The target is a bacterial MazG nucleotide pyrophosphohydrolase domain-containing protein.

Target sequence: MAEMTFNEAIDLFRGVYHRFEKIEGYPWRGEGAMIELMKQVGELAKCVMVTEQYYFAERTDQQKYATTVKNIGDELADIFGQVIRIADYYKIDLVEAHIKARRDEDAYLTRRGIS

Starting minibinder: MSEPEEVEATLELAEAAAARVEAKARELGYLSEQFVEDLDEVKYAAVFLGMTEEQIMAYLEVFMDLYITHVKRNGGKEPPRRRR

Modelled complex:
């Protein structure tokens, strides 16, 4: 049996970020979530560049640039969290939007005879 | 995607652009230690993409505008920082 459904995983994070907002004392709003998304994309890019060895080895020996593939997973999870926050703030059904986008892409490929 | 030499060169451009955006934030009254630290994180997407200095400036200015908008809408409070 699956440990958790996709919707349950989203709800887990909703509970978490509401609890963080209590500690922080103010709402993030769309701007706050976008700010964090931009930061997390930057950190993901850094992790990818280190992992793919786009930097000279001397730079990757520095602690600021130390990273592993596990760090990519952490950054992806954080990015997904900000996507959830943004969707929630703007009242977007994220799961429905994702499914529709994928179904539209599937239909396009089918019309082109690609299975 | 990018060679180390190109990545290093773009990083230098991103450092220069960040300094210029910080100067703009100072002129507008929104420079802080947190802004500097956050901008440092944001720049890496521009480096990864190999942006020109003009593109990096535009990208980082979007971040600055979001940051300022947040501060204005939340009574002068800076954006929350991620907990890790």
């Amino acid at each position: 049996m699956a440990e958790m459904t996709f919707n349950e995983a989203i709800d887990l994070f909703r509970g978490v970020y509401h609890r963080f907002e209590k500690i922080e004392g103010y709402p993030w709003r769309g701007e706050g979530a976008m700010i964090e998304l931009m930061k997390q994309v930057g950190e993901l890019a850094k992790c990818v560049m280190v992992t793919e060895q786009y930097y000279f080895a001397e730079r990757t020996d520095q602690q600021k640039y130390a990273t592993t593939v596990k760090n990519i997973g952490d950054e992806l999870a954080d990015i997904f969290g900000q996507v959830i926050r943004i969707a929630d703030y703007y009242k977007i059904d994220l799961v429905e939007a994702h499914i529709k986008a994928r179904r539209d892409e599937d239909a396009y490929l089918t019309r082109r005879g690609i299975s | 995607m990018s060679e180390p030499e190109e990545v290093e060169a773009t990083l230098e451009l991103a450092e220069a652009a960040a300094a210029r955006v910080e100067a703009k934030a100072r002129e507008l009254g929104y420079l802080s230690e947190q802004f500097v630290e956050d901008l440092d994180e944001v720049k890496y997407a521009a480096v990864f993409l190999g942006m020109t200095e003009e593109q990096i400036m535009a990208y980082l200015e979007v971040f600055m505008d979001l940051y300022i908008t947040h501060v204005k809408r939340n009574g002068g409070k800076e954006p929350p920082r991620r907990r890790r």

Every gain, loss or tie described here, like every structure, is a computed estimate rather than a measurement.

What do the mutations D38L and A45F do in the binder's second helix?

Result: The design ranks about the same, so the start stays in place. L38 still touches the target's K39 but gives up aspartate's salt bridge, while F45 reaches target V41. The changes may offset each other.

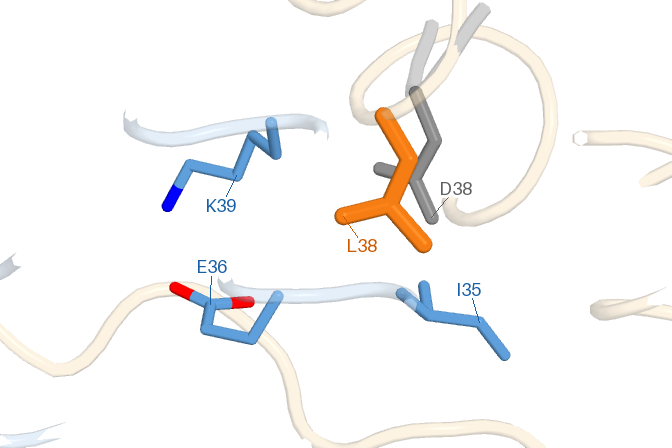
D38L beside target I35, E36 and K39, with the old side chain gray, the new one orange and target residues blue. Throughout, dashed lines are the polar contacts of just the one model drawn; some don't hold up in repeat predictions, and the text doesn't count them.

How about T69N in the third helix and E78F in the tail loop?

Result: The pair is predicted to be harmless, but is not kept. Binder position 69 only grazes target E31 either way. Position 78 hydrogen-bonds to target Y26 through its own backbone, which phenylalanine also supplies.

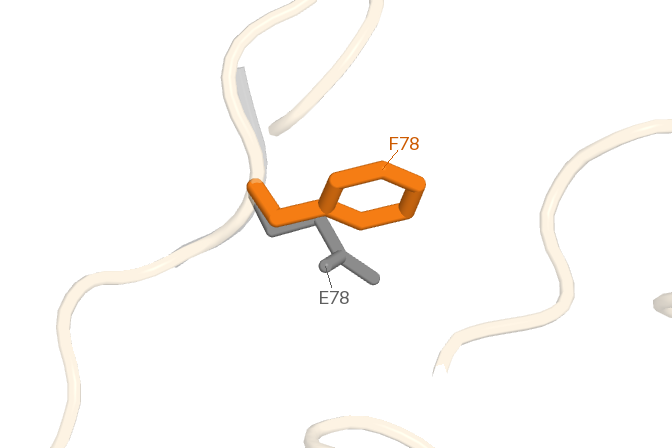
E78F, with no target residue near enough to draw.

What happens with E5V in the first helix, plus P80Y and R81Y in the tail?

Result: The ranking hardly moves, and the start stands. V5 largely lets go of target F56. Y80 trades proline's contacts with target Y26 and W28 for F20, and position 81 stays peripheral.

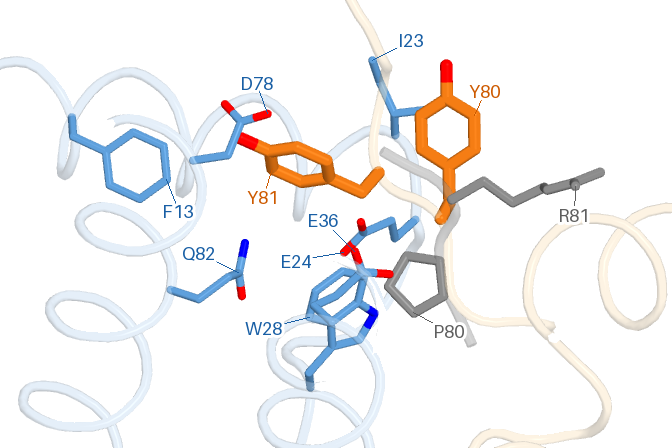
P80Y and R81Y among target residues including E24, W28 and E36.

Do F48V and P80I make a difference?

Result: They are computed to be neutral and are set aside. The smaller valine keeps target A45 and M49 but loses target V48 and Y54. I80 holds target E24 while leaving Y26 and W28. The contacts don't explain why these losses are tolerated.

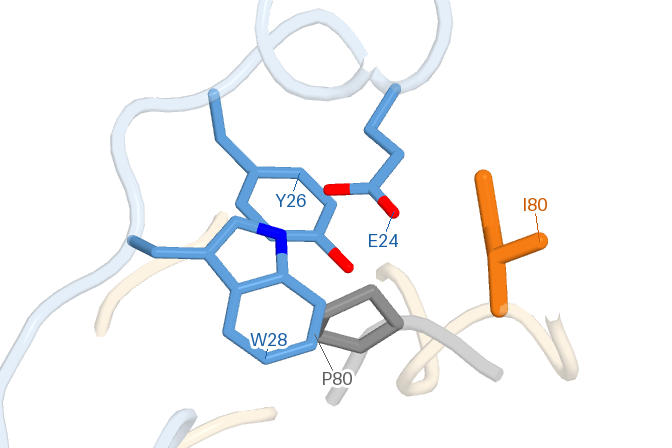
P80I near target E24, Y26 and W28.

What about replacing two tyrosines, with Y44H and Y67W?

Result: This design ranks better and becomes the best design so far. H44 keeps tyrosine's packing, but its hydrogen bond goes to target Y55 instead of Y65. Nearby, binder E41 gains a salt bridge to target K46. W67 only skims target I35, so histidine seems the likelier contributor, though the trial cannot separate them.

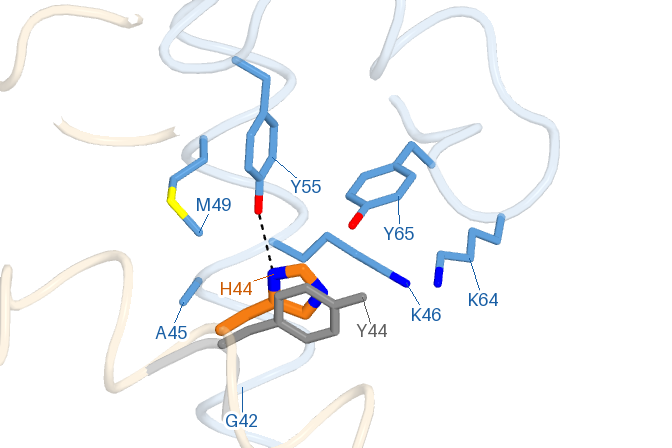
Y44H with target residues including K46, M49, Y55 and Y65.

How does the binder take F48P, F63V and N74I?

Result: It is predicted to bind worse, and the mutations are dropped. Previously, F48 lay against a hydrophobic target patch around M49 and Y54, F63 against target I35 and M38, and N74 against target Y26. The variant cannot be placed reliably, perhaps because proline disrupts the second helix.

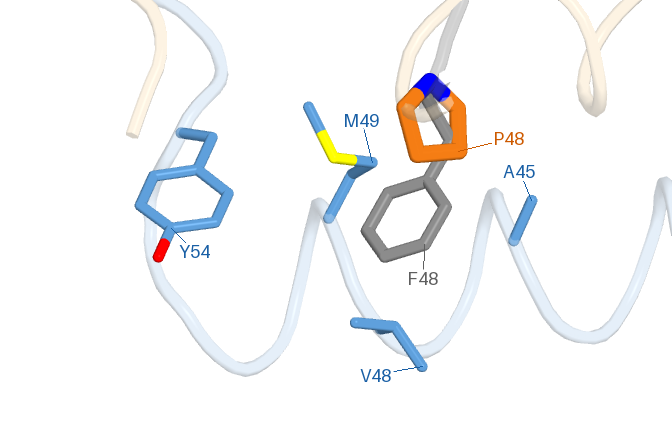
F48P with target A45, V48, M49 and Y54.

What comes of changing three charged residues, with E8D, E41L and R73E?

Result: Predicted binding is about level, so none is adopted. The shorter D8 still pairs with target R59. Salt bridges from binder position 41 to target K46 and from 73 to target E31 disappear, suggesting neither is essential here.

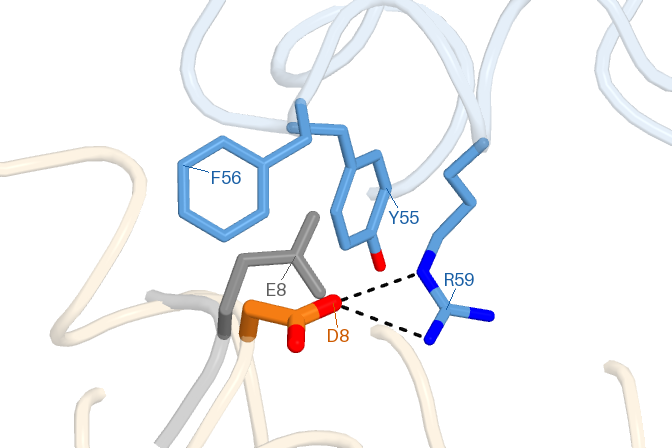
E8D beside target Y55, F56 and R59.

Where do E41K, V42A and the reversal H44Y lead?

Result: The combination is computed to be unfavorable and is discarded. K41 turns a repulsion with target E43 into a salt bridge, but A42 loses valine's snug fit against target M38 and K39. Y44 bonds to target Y65 again. Either change could outweigh the improved charge pairing.

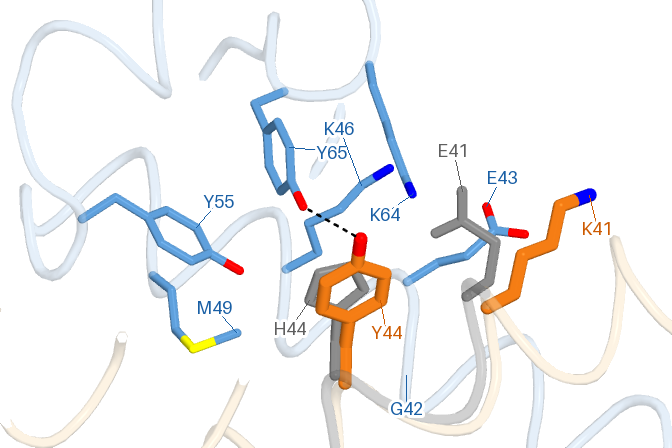
H44Y and E41K with target residues including E43, K46, Y55 and Y65.

And E3R with P79H, at opposite ends of the binder?

Result: By the model, this design is more likely to bind, and both mutations carry forward. R3 settles against target Y54. Where proline met only target I35, H79 also contacts W28, G32 and E36 and hydrogen-bonds to the G32 backbone, something proline's side chain cannot do.

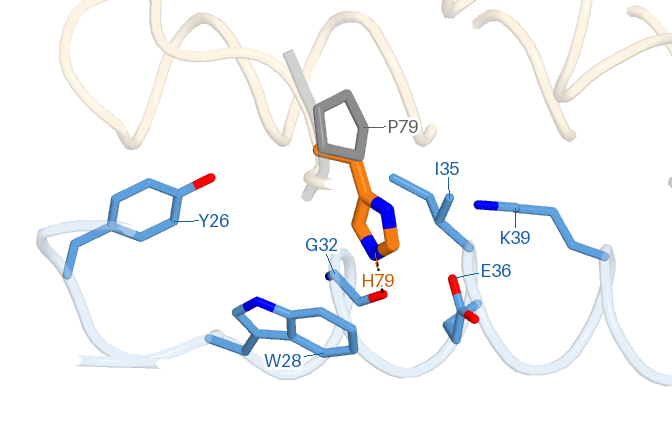
P79H amid target residues including W28, G32, I35 and E36.

What is the effect of H44W with R82E?

Result: The design ranks far worse and is dropped. R82 had a salt bridge to target D78, whereas E82 faces like charges at target E36, E75 and D78. Repulsion is a plausible cause, though the bulky W44, which adds contact with target M49, may share the blame.

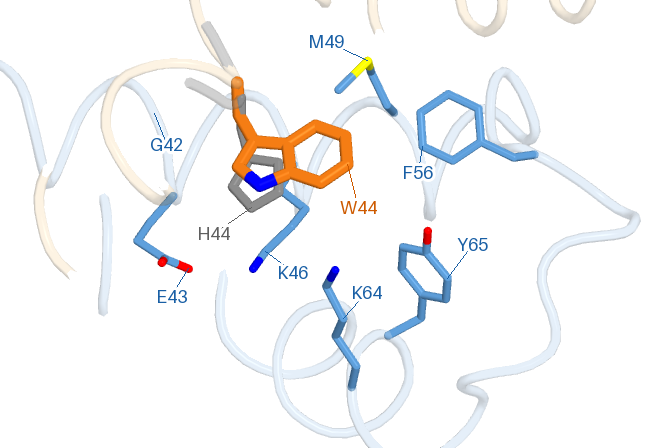
H44W near target residues including K46, M49 and Y65.

How do L66Y and K77T fare?

Result: They are predicted to be harmful and are left behind. Y66 touches target E31 and I35 just as leucine did. T77, probably too short, loses lysine's contact with the ring of target Y26.

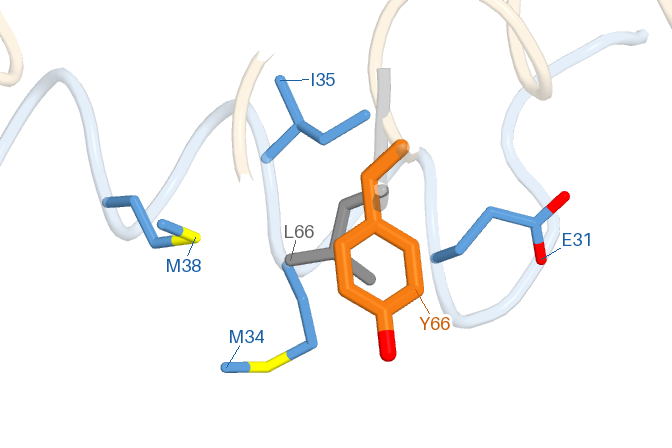
L66Y beside target E31, M34, I35 and M38.

What if Q34N, D38S and L66V come together?

Result: The design is predicted to bind better and is now the best design so far. S38 replaces the salt bridge to target K39 with a hydrogen bond, and N34 just brushes that lysine. V66 keeps target I35 but leaves E31. Packing on target M38 is also lost, so the contacts offer no clear reason for the gain.

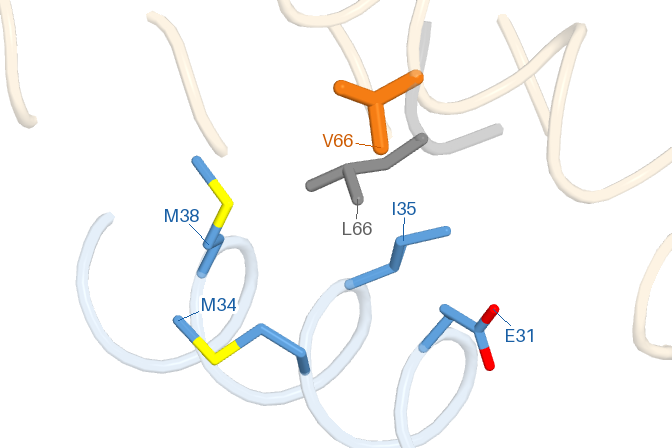
L66V beside target E31, M34, I35 and M38.

What do D40L and V42M bring to the second helix?

Result: The model finds binding far less likely, and neither is kept. M42 adds contact with target M38. L40 escapes a repulsion with target E43 but forfeits the salt bridge to target K64, which may matter more.

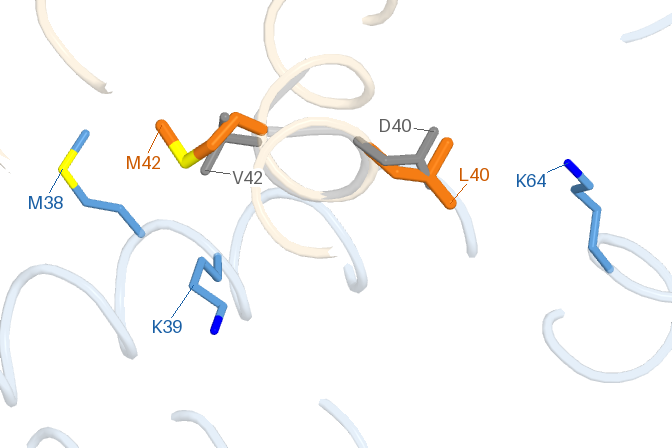
V42M and D40L with target M38, K39 and K64.

How does the design respond to P4R, A45G and P80A?

Result: The set is computed to be favorable and is kept. P4 touched only target F56; the longer R4 lies along Y54, Y55 and F56 and hydrogen-bonds to the target's Q53 backbone. A80 gains a backbone hydrogen bond to target E24, possibly because alanine has the amide hydrogen that proline lacks. G45 makes little contact.

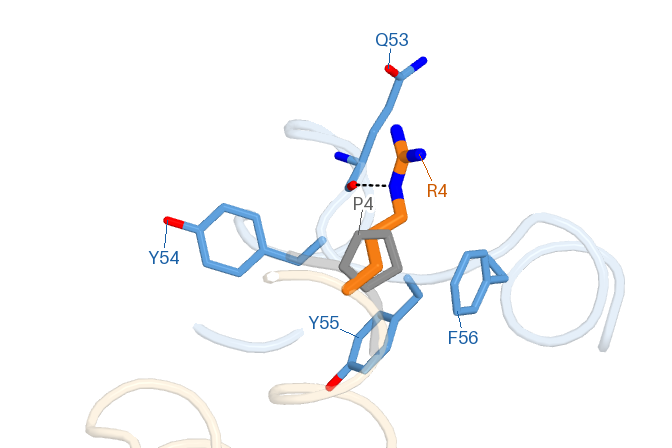
P4R along target Q53, Y54, Y55 and F56.

What follows from W67I and A80K?

Result: The pair is predicted to be helpful and joins the best design so far. K80 preserves the backbone bond to target E24 and extends to I23, while binder H79 gains hydrogen bonds to target Y26. I67 gives up only a faint contact with target I35. A better-seated tail may explain the gain.

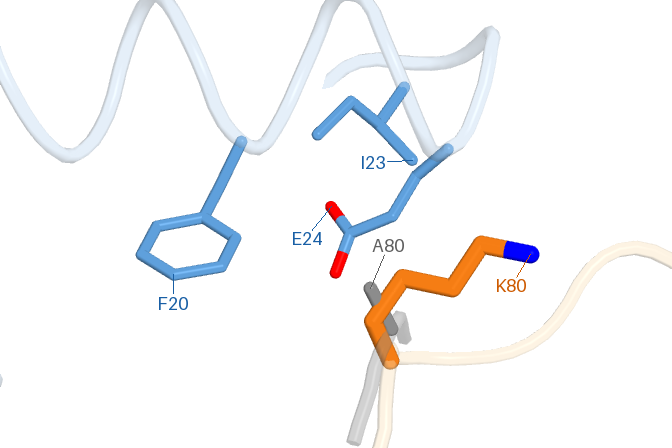
A80K near target F20, I23 and E24.

What about L11K with E78Q?

Result: This variant ranks far worse and is discarded. L11 was nestled against target Y55, R59 and Y65, whereas E78 made little contact. No dependable binding arrangement emerges, but a positive charge beside target R59 is a reasonable suspect.

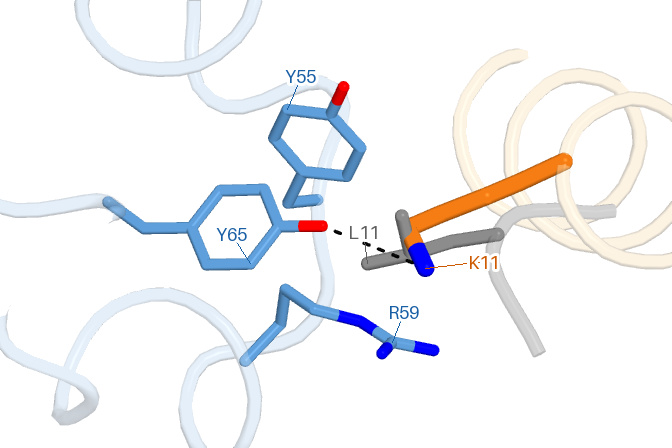
L11K with target Y55, R59 and Y65.

And the opposite charge, L11E, together with H44W?

Result: The design is predicted to bind far worse, so both are dropped. E11 forms a salt bridge with target R59 and hydrogen bonds to Y55 and Y65, yet these may not repay the cost of burying a charge. W44 presses on target K64 and, as in the earlier H44W trial, binder D40 loses its salt bridge to that lysine.

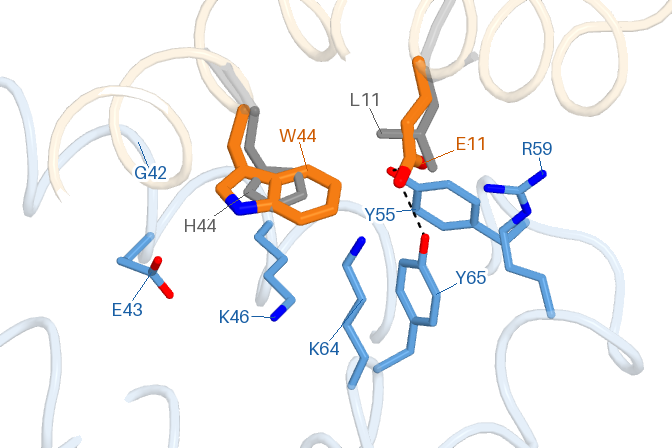
H44W and L11E among target residues including Y55, R59, K64 and Y65.

What do E15P and R73A do?

Result: They are computed to be strongly unfavorable and are not kept. A73 loses the salt bridge to target E31, but that loss was tolerated in the R73E trial. E15 scarcely touched target Y65, so the likelier problem is proline distorting the first helix.

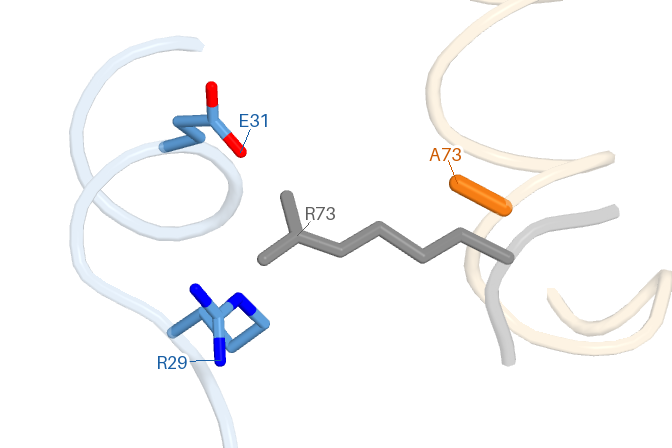
R73A near target R29 and E31.

The best design overall comes from the W67I and A80K trial and ranks far better than the start, with a confidently predicted interface. It carries E3R, P4R, Q34N, D38S, Y44H, A45G, L66V, Y67I, P79H and P80K.

Final sequence: MSRREEVEATLELAEAAAARVEAKARELGYLSENFVESLDEVKHGAVFLGMTEEQIMAYLEVFMDVIITHVKRNGGKEHKRRRR

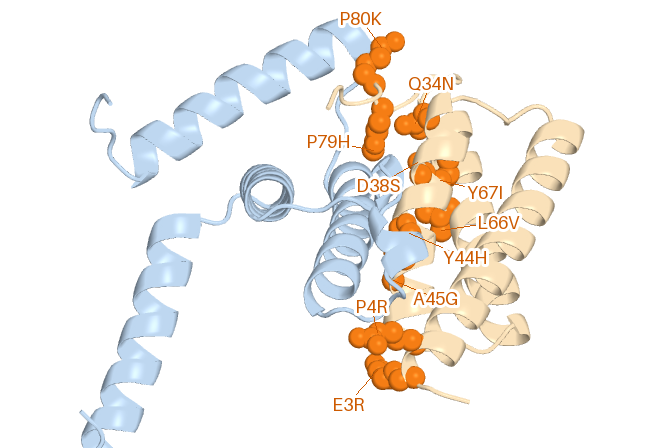
The final complex, with the target pale blue, the binder pale orange and side chains that differ from the start as orange spheres.

So what does this target want? Mutations came in groups, so the lessons for single positions are inferences. In the binder's first helix, the predictions favor arginines at 3 and 4 against the target's aromatic Y54–F56 loop, an acid at 8 for target R59, and a hydrophobic leucine at 11. In the second, they favor a small polar residue at 38 and valine at 42 by target K39, aspartate at 40 for target K64, histidine at 44 against target K46 and Y65, and hydrophobic residues at 47 and 48 over target M49.

Farther along, the favored design covers target I35 with F63, V66 and H70. Its tail holds the target's I23–W28 stretch with lysines at 77 and 80 and a hydrogen-bonding histidine at 79, and keeps arginines at 82 and 84 for the acidic patch around target D78.

The predictions argue against a charge at binder position 11, tryptophan at 44, an acid at 82, removing D40 or K77, and prolines within the helices at 15 or 48.